Target, acyl-CoA thioester hydrolase: MFKTTVTPRFGDVDGLKHVNNIVPAIWFEQARNPLFEIFVPDFDLSYEKWNLIMVRTEFDFVGQMYLGMDVEIRSYISKIGNSSFTMYQEAWQNGKLAVKGKAVAVHYDFVNQKSVPIPDSIREKLMEHFIEGID

Starting nanobody, numbered sequentially along its chain: QVQLVESGGGSVQAGGSLRLSCAASGYTYSLIAMAWFRQAPGKGDERVAVIGSYSDRTNYADSVKGRFTISQDNAKNTVYLQMNSLKPEDTALYYCASLSPELGKPPEINWGQGTQVTVSS

Predicted structure:
């Protein structure tokens, strides 16, 4: 599991002092950085060497969040396919789950424009963060 | 969008030191990495150093290993390049870059305008 702590800002809340529903998408995006480091450890950004594409994100809003308390983002791997995998994310405030998210990524060859199998070495690293029972 | 502003360039004698800064502003919440590049007259771009925003993991060009150090202050959204033991061949326009995630395509590289470093023999 990857953990990221974020602090709601004055601009993140609406007139009812609830965190705006768009804001968790920003926090979940930030929390996916460890995923990129698994796939591109040297940060070589050439078109020929980049090998990961994010293809879907989804959110379930199950509670409200407020100013004045930190939010913990928990990030897991929930599915690993042949060429794709799902990152499952949760936003927690004051011991309460507020948002669930999923992000789907594909191991991808940008030169040949096709998906490719996830190498076993990367698969092992993804499995270190795996969580069962997410659907 | 991300705005990048470099500072700290100037002229220095060979053997001297300079410290460059690059301040990031705008949409900086999800930066994956930041890097320093340089372009010497009549030469192509060279990636000098890179630092991962999450892990602080670094990578350096062979030409600067042991002399240059990249570091960051995430609270200020700022990356630094400490340049020691400077040589005339280090003379270049130095500019920073940041890497932003994208959905459905490769991450976007954002570029600064650069700061000139001149090293006299």

None of these binders has been made or tested, and all structures and binding effects are computed predictions.

## Y54->T

The binder's Y54, in CDR2, rests against the target's P34 and E37. Does Y54->T weaken binding relative to the template, the best design so far?

Prediction: No, binding looks unaffected, so the template stays. T54 packs against and hydrogen-bonds to target N33, perhaps offsetting the lost ring contacts.

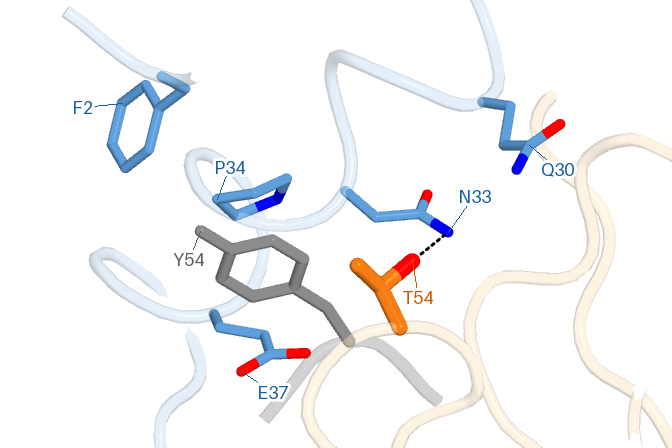
Y54->T near target N33, P34 and E37, with the old side chain gray, the new one orange and target residues blue. Each close-up shows one of several predicted models, with close polar atoms joined by dashes; the description keeps to bonds found in a majority of the models.

## S55->D and K105->D

Binder S55 (CDR2) hydrogen-bonds to target E37, while K105 (CDR3) grazes target I53. Would S55->D with K105->D be a gain or a loss for binding?

Prediction: A large loss, with no reliable pose. An aspartate beside E37 could be repelled by the like charge, but neither change is tested alone.

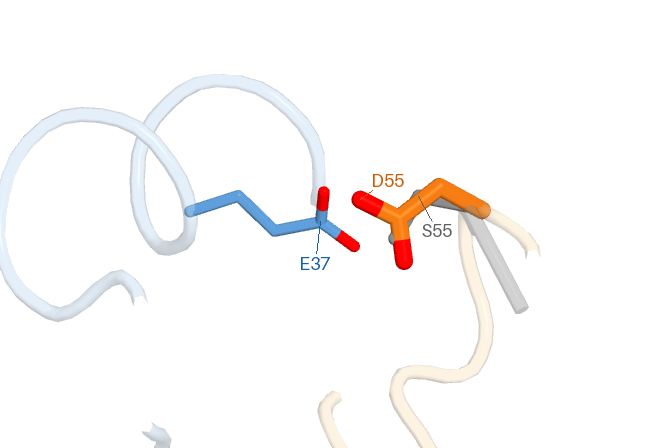
S55->D beside target E37, with the variant laid onto the template's pose.

## I32->F

In CDR1, binder I32 lies against target F36 and F43. Is the I32->F variant worse at binding than the template?

Prediction: No, it is better, and becomes the template. F32 keeps both aromatic neighbors and also reaches target N33 and E37. The larger ring probably fills this partly hydrophobic site more fully, outweighing hydrogen bonds lost elsewhere.

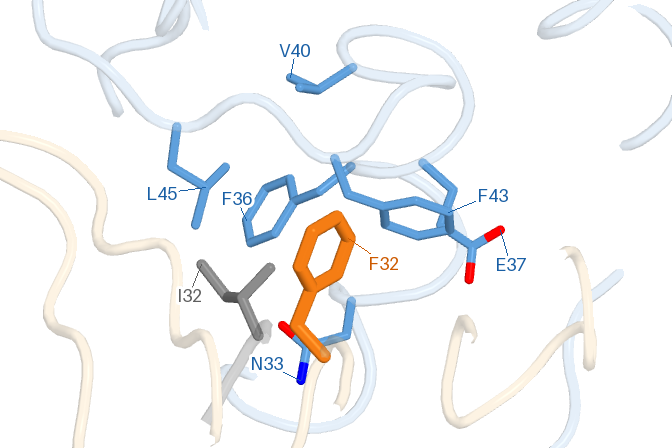
I32->F among target N33, F36, E37 and F43.

## A33->P

Binder A33, also in CDR1, touches target F43. Does the A33->P variant bind more tightly than the template?

Prediction: No, binding is far weaker, and no pose can be trusted. Proline restricts the backbone and removes its amide hydrogen, which may distort the segment carrying F32.

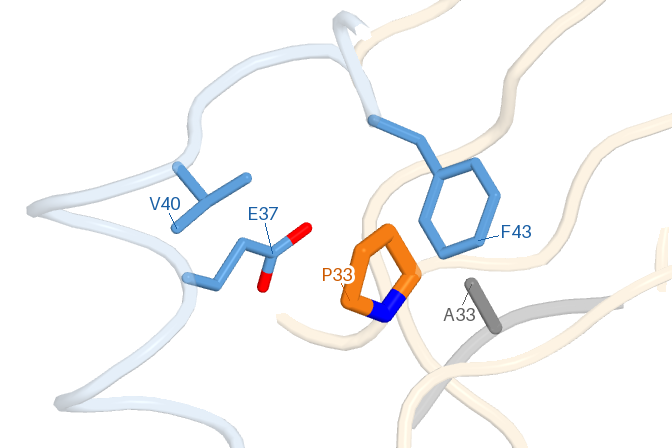
A33->P near target E37, V40 and F43.

## S30->G, E102->Q and G104->A

Binder S30 (CDR1) brushes target Q30 and N33. In CDR3, E102 has no lasting contact and G104 skims target I53. Which binds more tightly, the template or a variant with S30->G, E102->Q and G104->A?

Prediction: The variant, and all three changes carry forward. The new residues make only faint contacts, which do not explain the gain. Removing a negative charge near target E29 might help, but no single change can be credited.

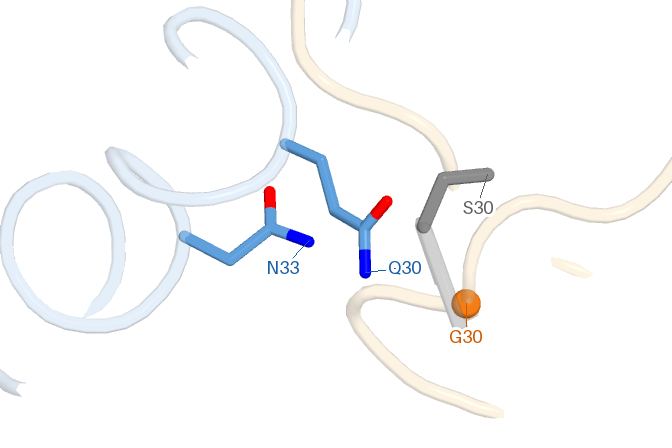
S30->G beside target Q30 and N33.

## L31->I

The binder's L31, in CDR1, hardly meets target N33. Does L31->I weaken binding?

Prediction: No, it looks unaffected, and L31 stays. The pose shifts and I31 hydrogen-bonds to N33 through its backbone, something either residue can offer.

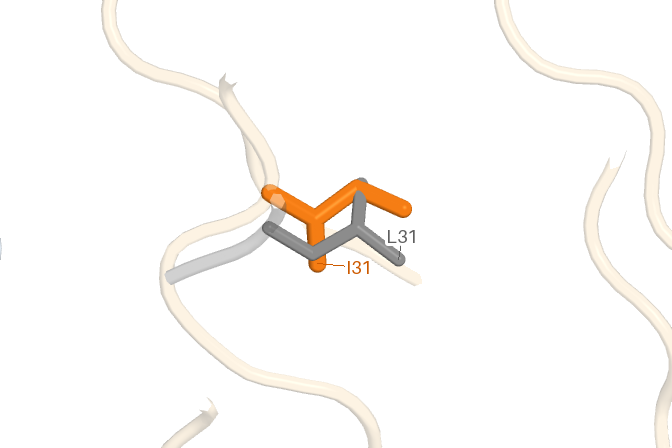
L31->I, with the old binder laid onto the new pose and no target residue close enough to draw.

## Y54->T and D56->G

In this template's CDR2, Y54 only grazes target T4, and D56 makes no stable contact. Would Y54->T with D56->G be a gain or a loss?

Prediction: A gain, giving a new template. In a shifted pose, T54 hydrogen-bonds to target N33 and the backbone of Q30, and packs against N33 and P34. Binder F32 and L99 now reach target W50.

G56 makes no steady contact, but may help by loosening the loop or removing charge. Since Y54->T alone was neutral on an earlier template, the credit stays with the pair.

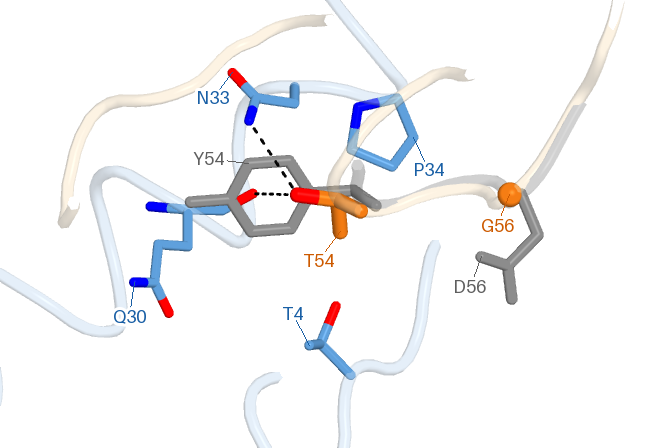
Y54->T and D56->G near target T4, Q30, N33 and P34, with the old binder laid onto the new pose.

## Y29->K

Binder Y29 (CDR1) leans on target I26, and its backbone hydrogen-bonds to target Q30. Is the Y29->K variant worse at binding than the template?

Prediction: Yes, it is worse. K29 still touches I26, but the Q30 bond disappears. A flexible, charged chain probably covers this hydrophobic residue less well than a ring.

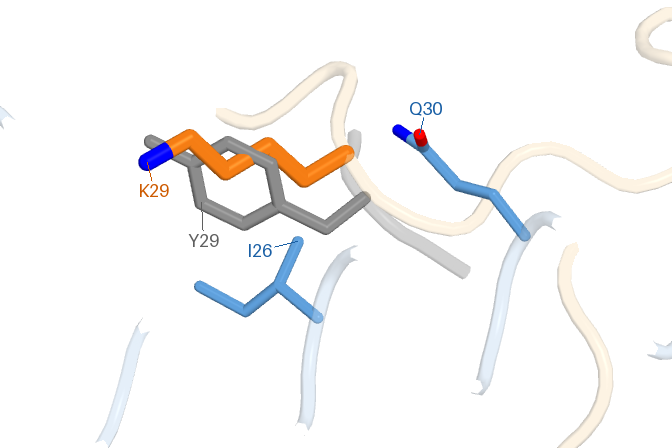
Y29->K next to target I26 and Q30.

## P101->Y

In CDR3, binder P101 sits against target F36 and W50. Does the P101->Y variant bind more tightly than the template?

Prediction: No, binding is essentially unchanged, and P101 remains. Tyrosine meets the same partners, suggesting that the extra bulk fits but adds little.

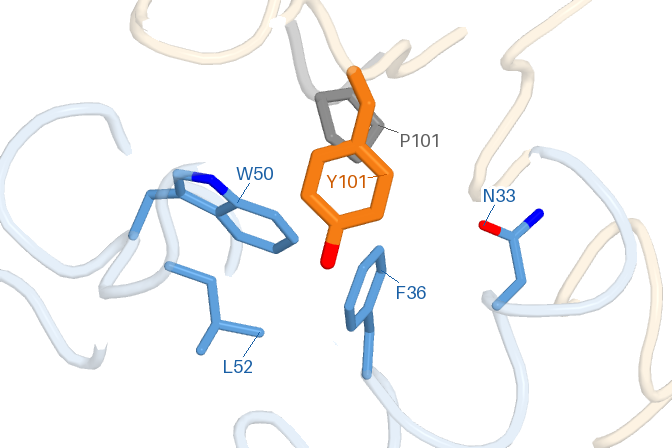
P101->Y near target F36 and W50.

## T54->Y and P101->F

Binder T54 hydrogen-bonds to target Q30 and N33, while P101 contacts target F36 and W50. Which binds more tightly, the template or a variant with T54->Y and P101->F?

Prediction: The template does. The variant's pose shifts, and F101 adds contacts with target V40, L45 and L52. Y54 turns toward target F2 and K3, giving up threonine's hydrogen bonds. That loss is a plausible cause, given that a ring at 101 was tolerated, but the changes are not separated.

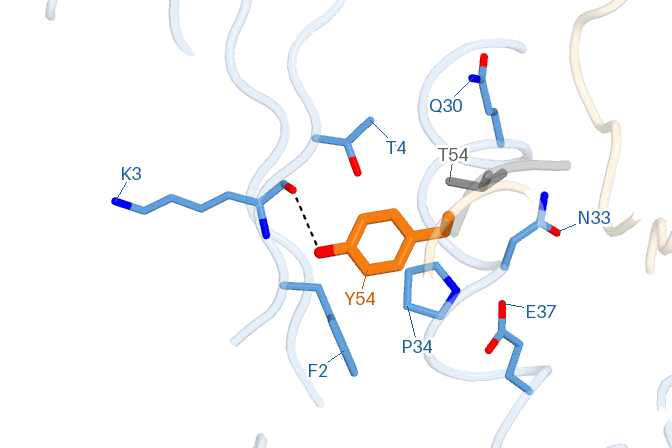
T54->Y among target F2, K3, Q30, N33 and P34.

## F32->I and Q102->E

Binder F32 now contacts target N33, F36, E37, V40, F43 and W50, whereas Q102 just brushes target M54. Do F32->I and Q102->E together weaken binding?

Prediction: Yes, greatly. I32 retains only N33 and W50, E102 has no steady partner, and binder P101 loses F36 and W50. Losing the ring seems the likelier cause, though the added charge could contribute.

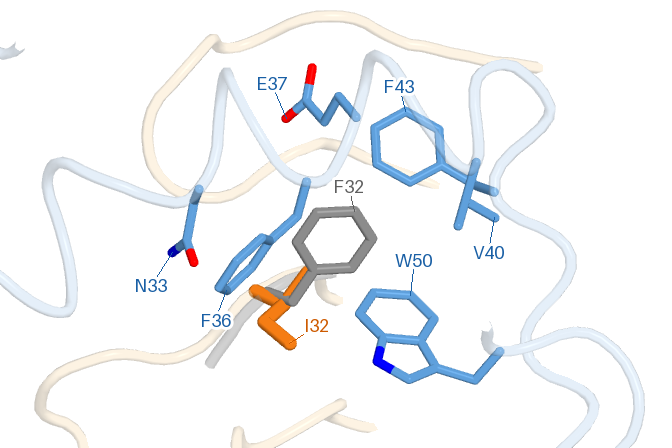
F32->I among target N33, F36, F43 and W50.

## F32->M and A104->S

Binder F32 spans the patch around target F36 and F43, and A104 forms a backbone-to-backbone hydrogen bond with target M54. Would F32->M with A104->S be a gain or a loss?

Prediction: A large loss. M32 reaches only N33 and W50, and S104 lacks the M54 bond. Methionine may be a poor substitute for a broad, flat ring, but either change could be responsible.

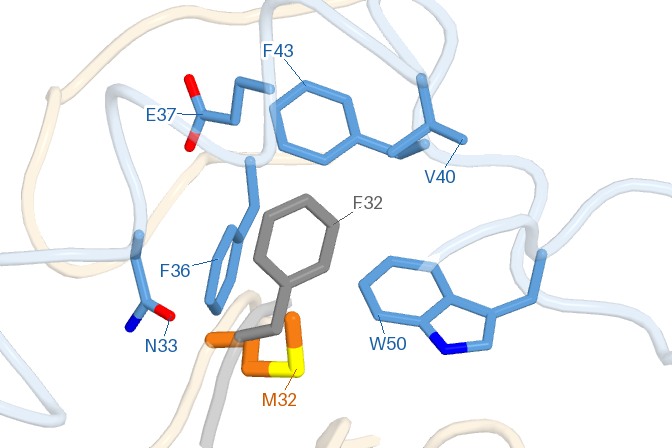
F32->M among target N33, F36, F43 and W50.

## G30->K and P106->T

Binder G30 lightly touches target E29, and P106 (CDR3) rests on target Y47 and F110. Is a variant with G30->K and P106->T worse at binding than the template?

Prediction: No, it is equivalent, and the template stands. The pose shifts, T106 has no lasting contact, and K30's backbone hydrogen-bonds to target N33. New contacts, including one between binder L103 and target E29, may balance the losses.

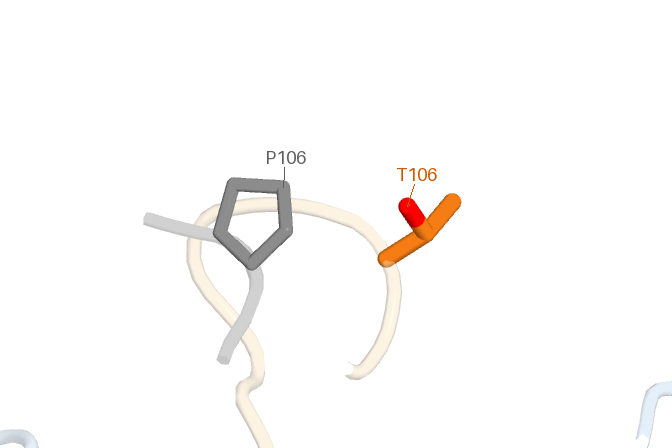
P106->T, with the old binder laid onto the new pose and no target residue near enough to show.

## F32->I

Binder F32 lies among target N33, F36, E37, V40, F43 and W50. With F32->I alone, does the variant bind more tightly than the template?

Prediction: No, binding is far weaker. I32 keeps only W50, and binder P101 loses target F36. This isolates the ring's contribution and suggests that it also steadies neighboring contacts.

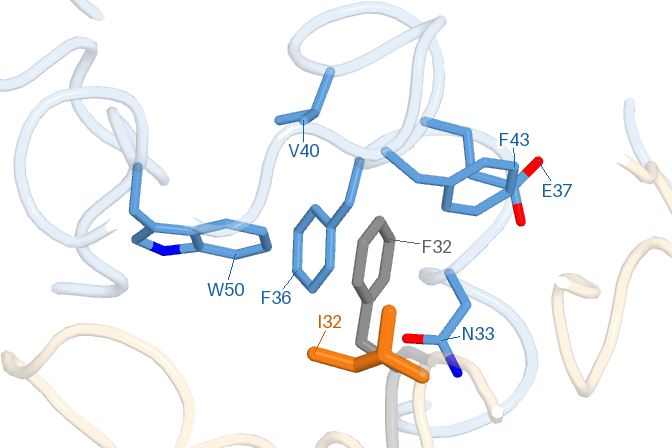
F32->I near target F36, V40, F43 and W50.

## P101->R, K105->Y and P107->I

In CDR3, P101 contacts target F36 and W50, K105 skims target I53 and F110, and P107 rests on W50. Which binds more tightly, the template or a variant with P101->R, K105->Y and P107->I?

Prediction: Neither; they look equivalent, so the template is kept. R101 retains proline's partners, probably through its long hydrocarbon stem. Y105 makes only glancing contacts, and I107 adds target L45, while binder L99 and L103 lose some packing.

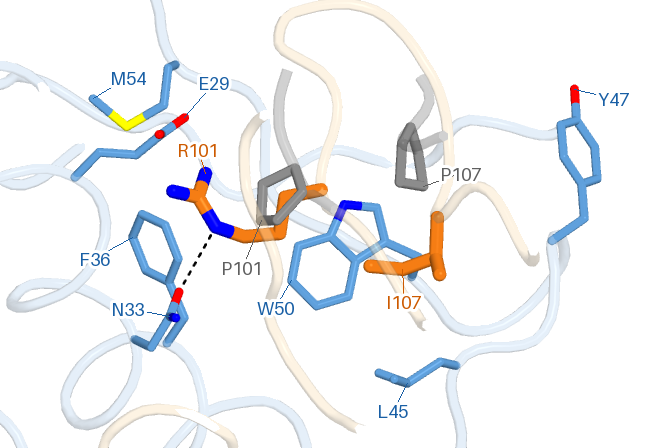
P101->R and P107->I near target F36, L45 and W50.

## The resulting design

The best design carries S30->G, I32->F, Y54->T, D56->G, E102->Q and G104->A. It is predicted to bind far better than the start, with moderate confidence in the modelled interface.

Final sequence: QVQLVESGGGSVQAGGSLRLSCAASGYTYGLFAMAWFRQAPGKGDERVAVIGSTSGRTNYADSVKGRFTISQDNAKNTVYLQMNSLKPEDTALYYCASLSPQLAKPPEINWGQGTQVTVSS

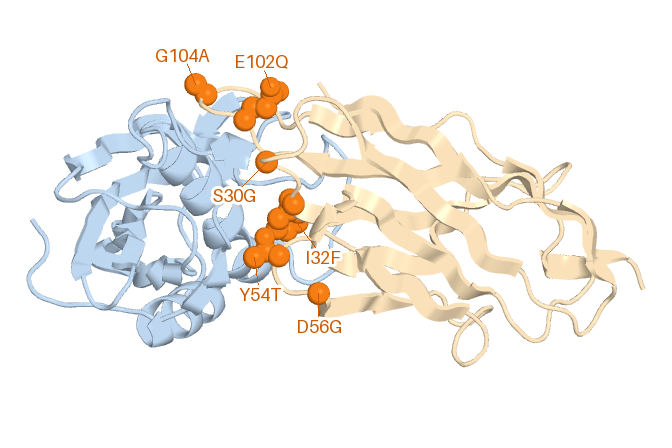
The final complex, with the target pale blue, the binder pale orange and side chains that differ from the start as orange spheres.

## What this target wants

The predictions most clearly favor phenylalanine at binder position 32, covering target F36, V40, F43 and W50. They also favor tyrosine over lysine at 29, against target I26, and a small hydrogen-bonding threonine at 54, by target Q30 and N33, when paired with G56.

In the model, binder S55 and R57 give target E37 polar and positively charged partners, and framework R47 bonds to the backbone of target D42 and F43. CDR3 lays hydrophobic residues across target L45, Y47, W50 and F110, while binder A104 pairs with the backbone of target M54. Binder position 101 tolerates varied side chains that can cover F36 and W50.

The predictions argue against isoleucine at 32, proline at 33 and lysine at 29. They also disfavor the combinations of D55 with D105, M32 with S104, and Y54 with F101.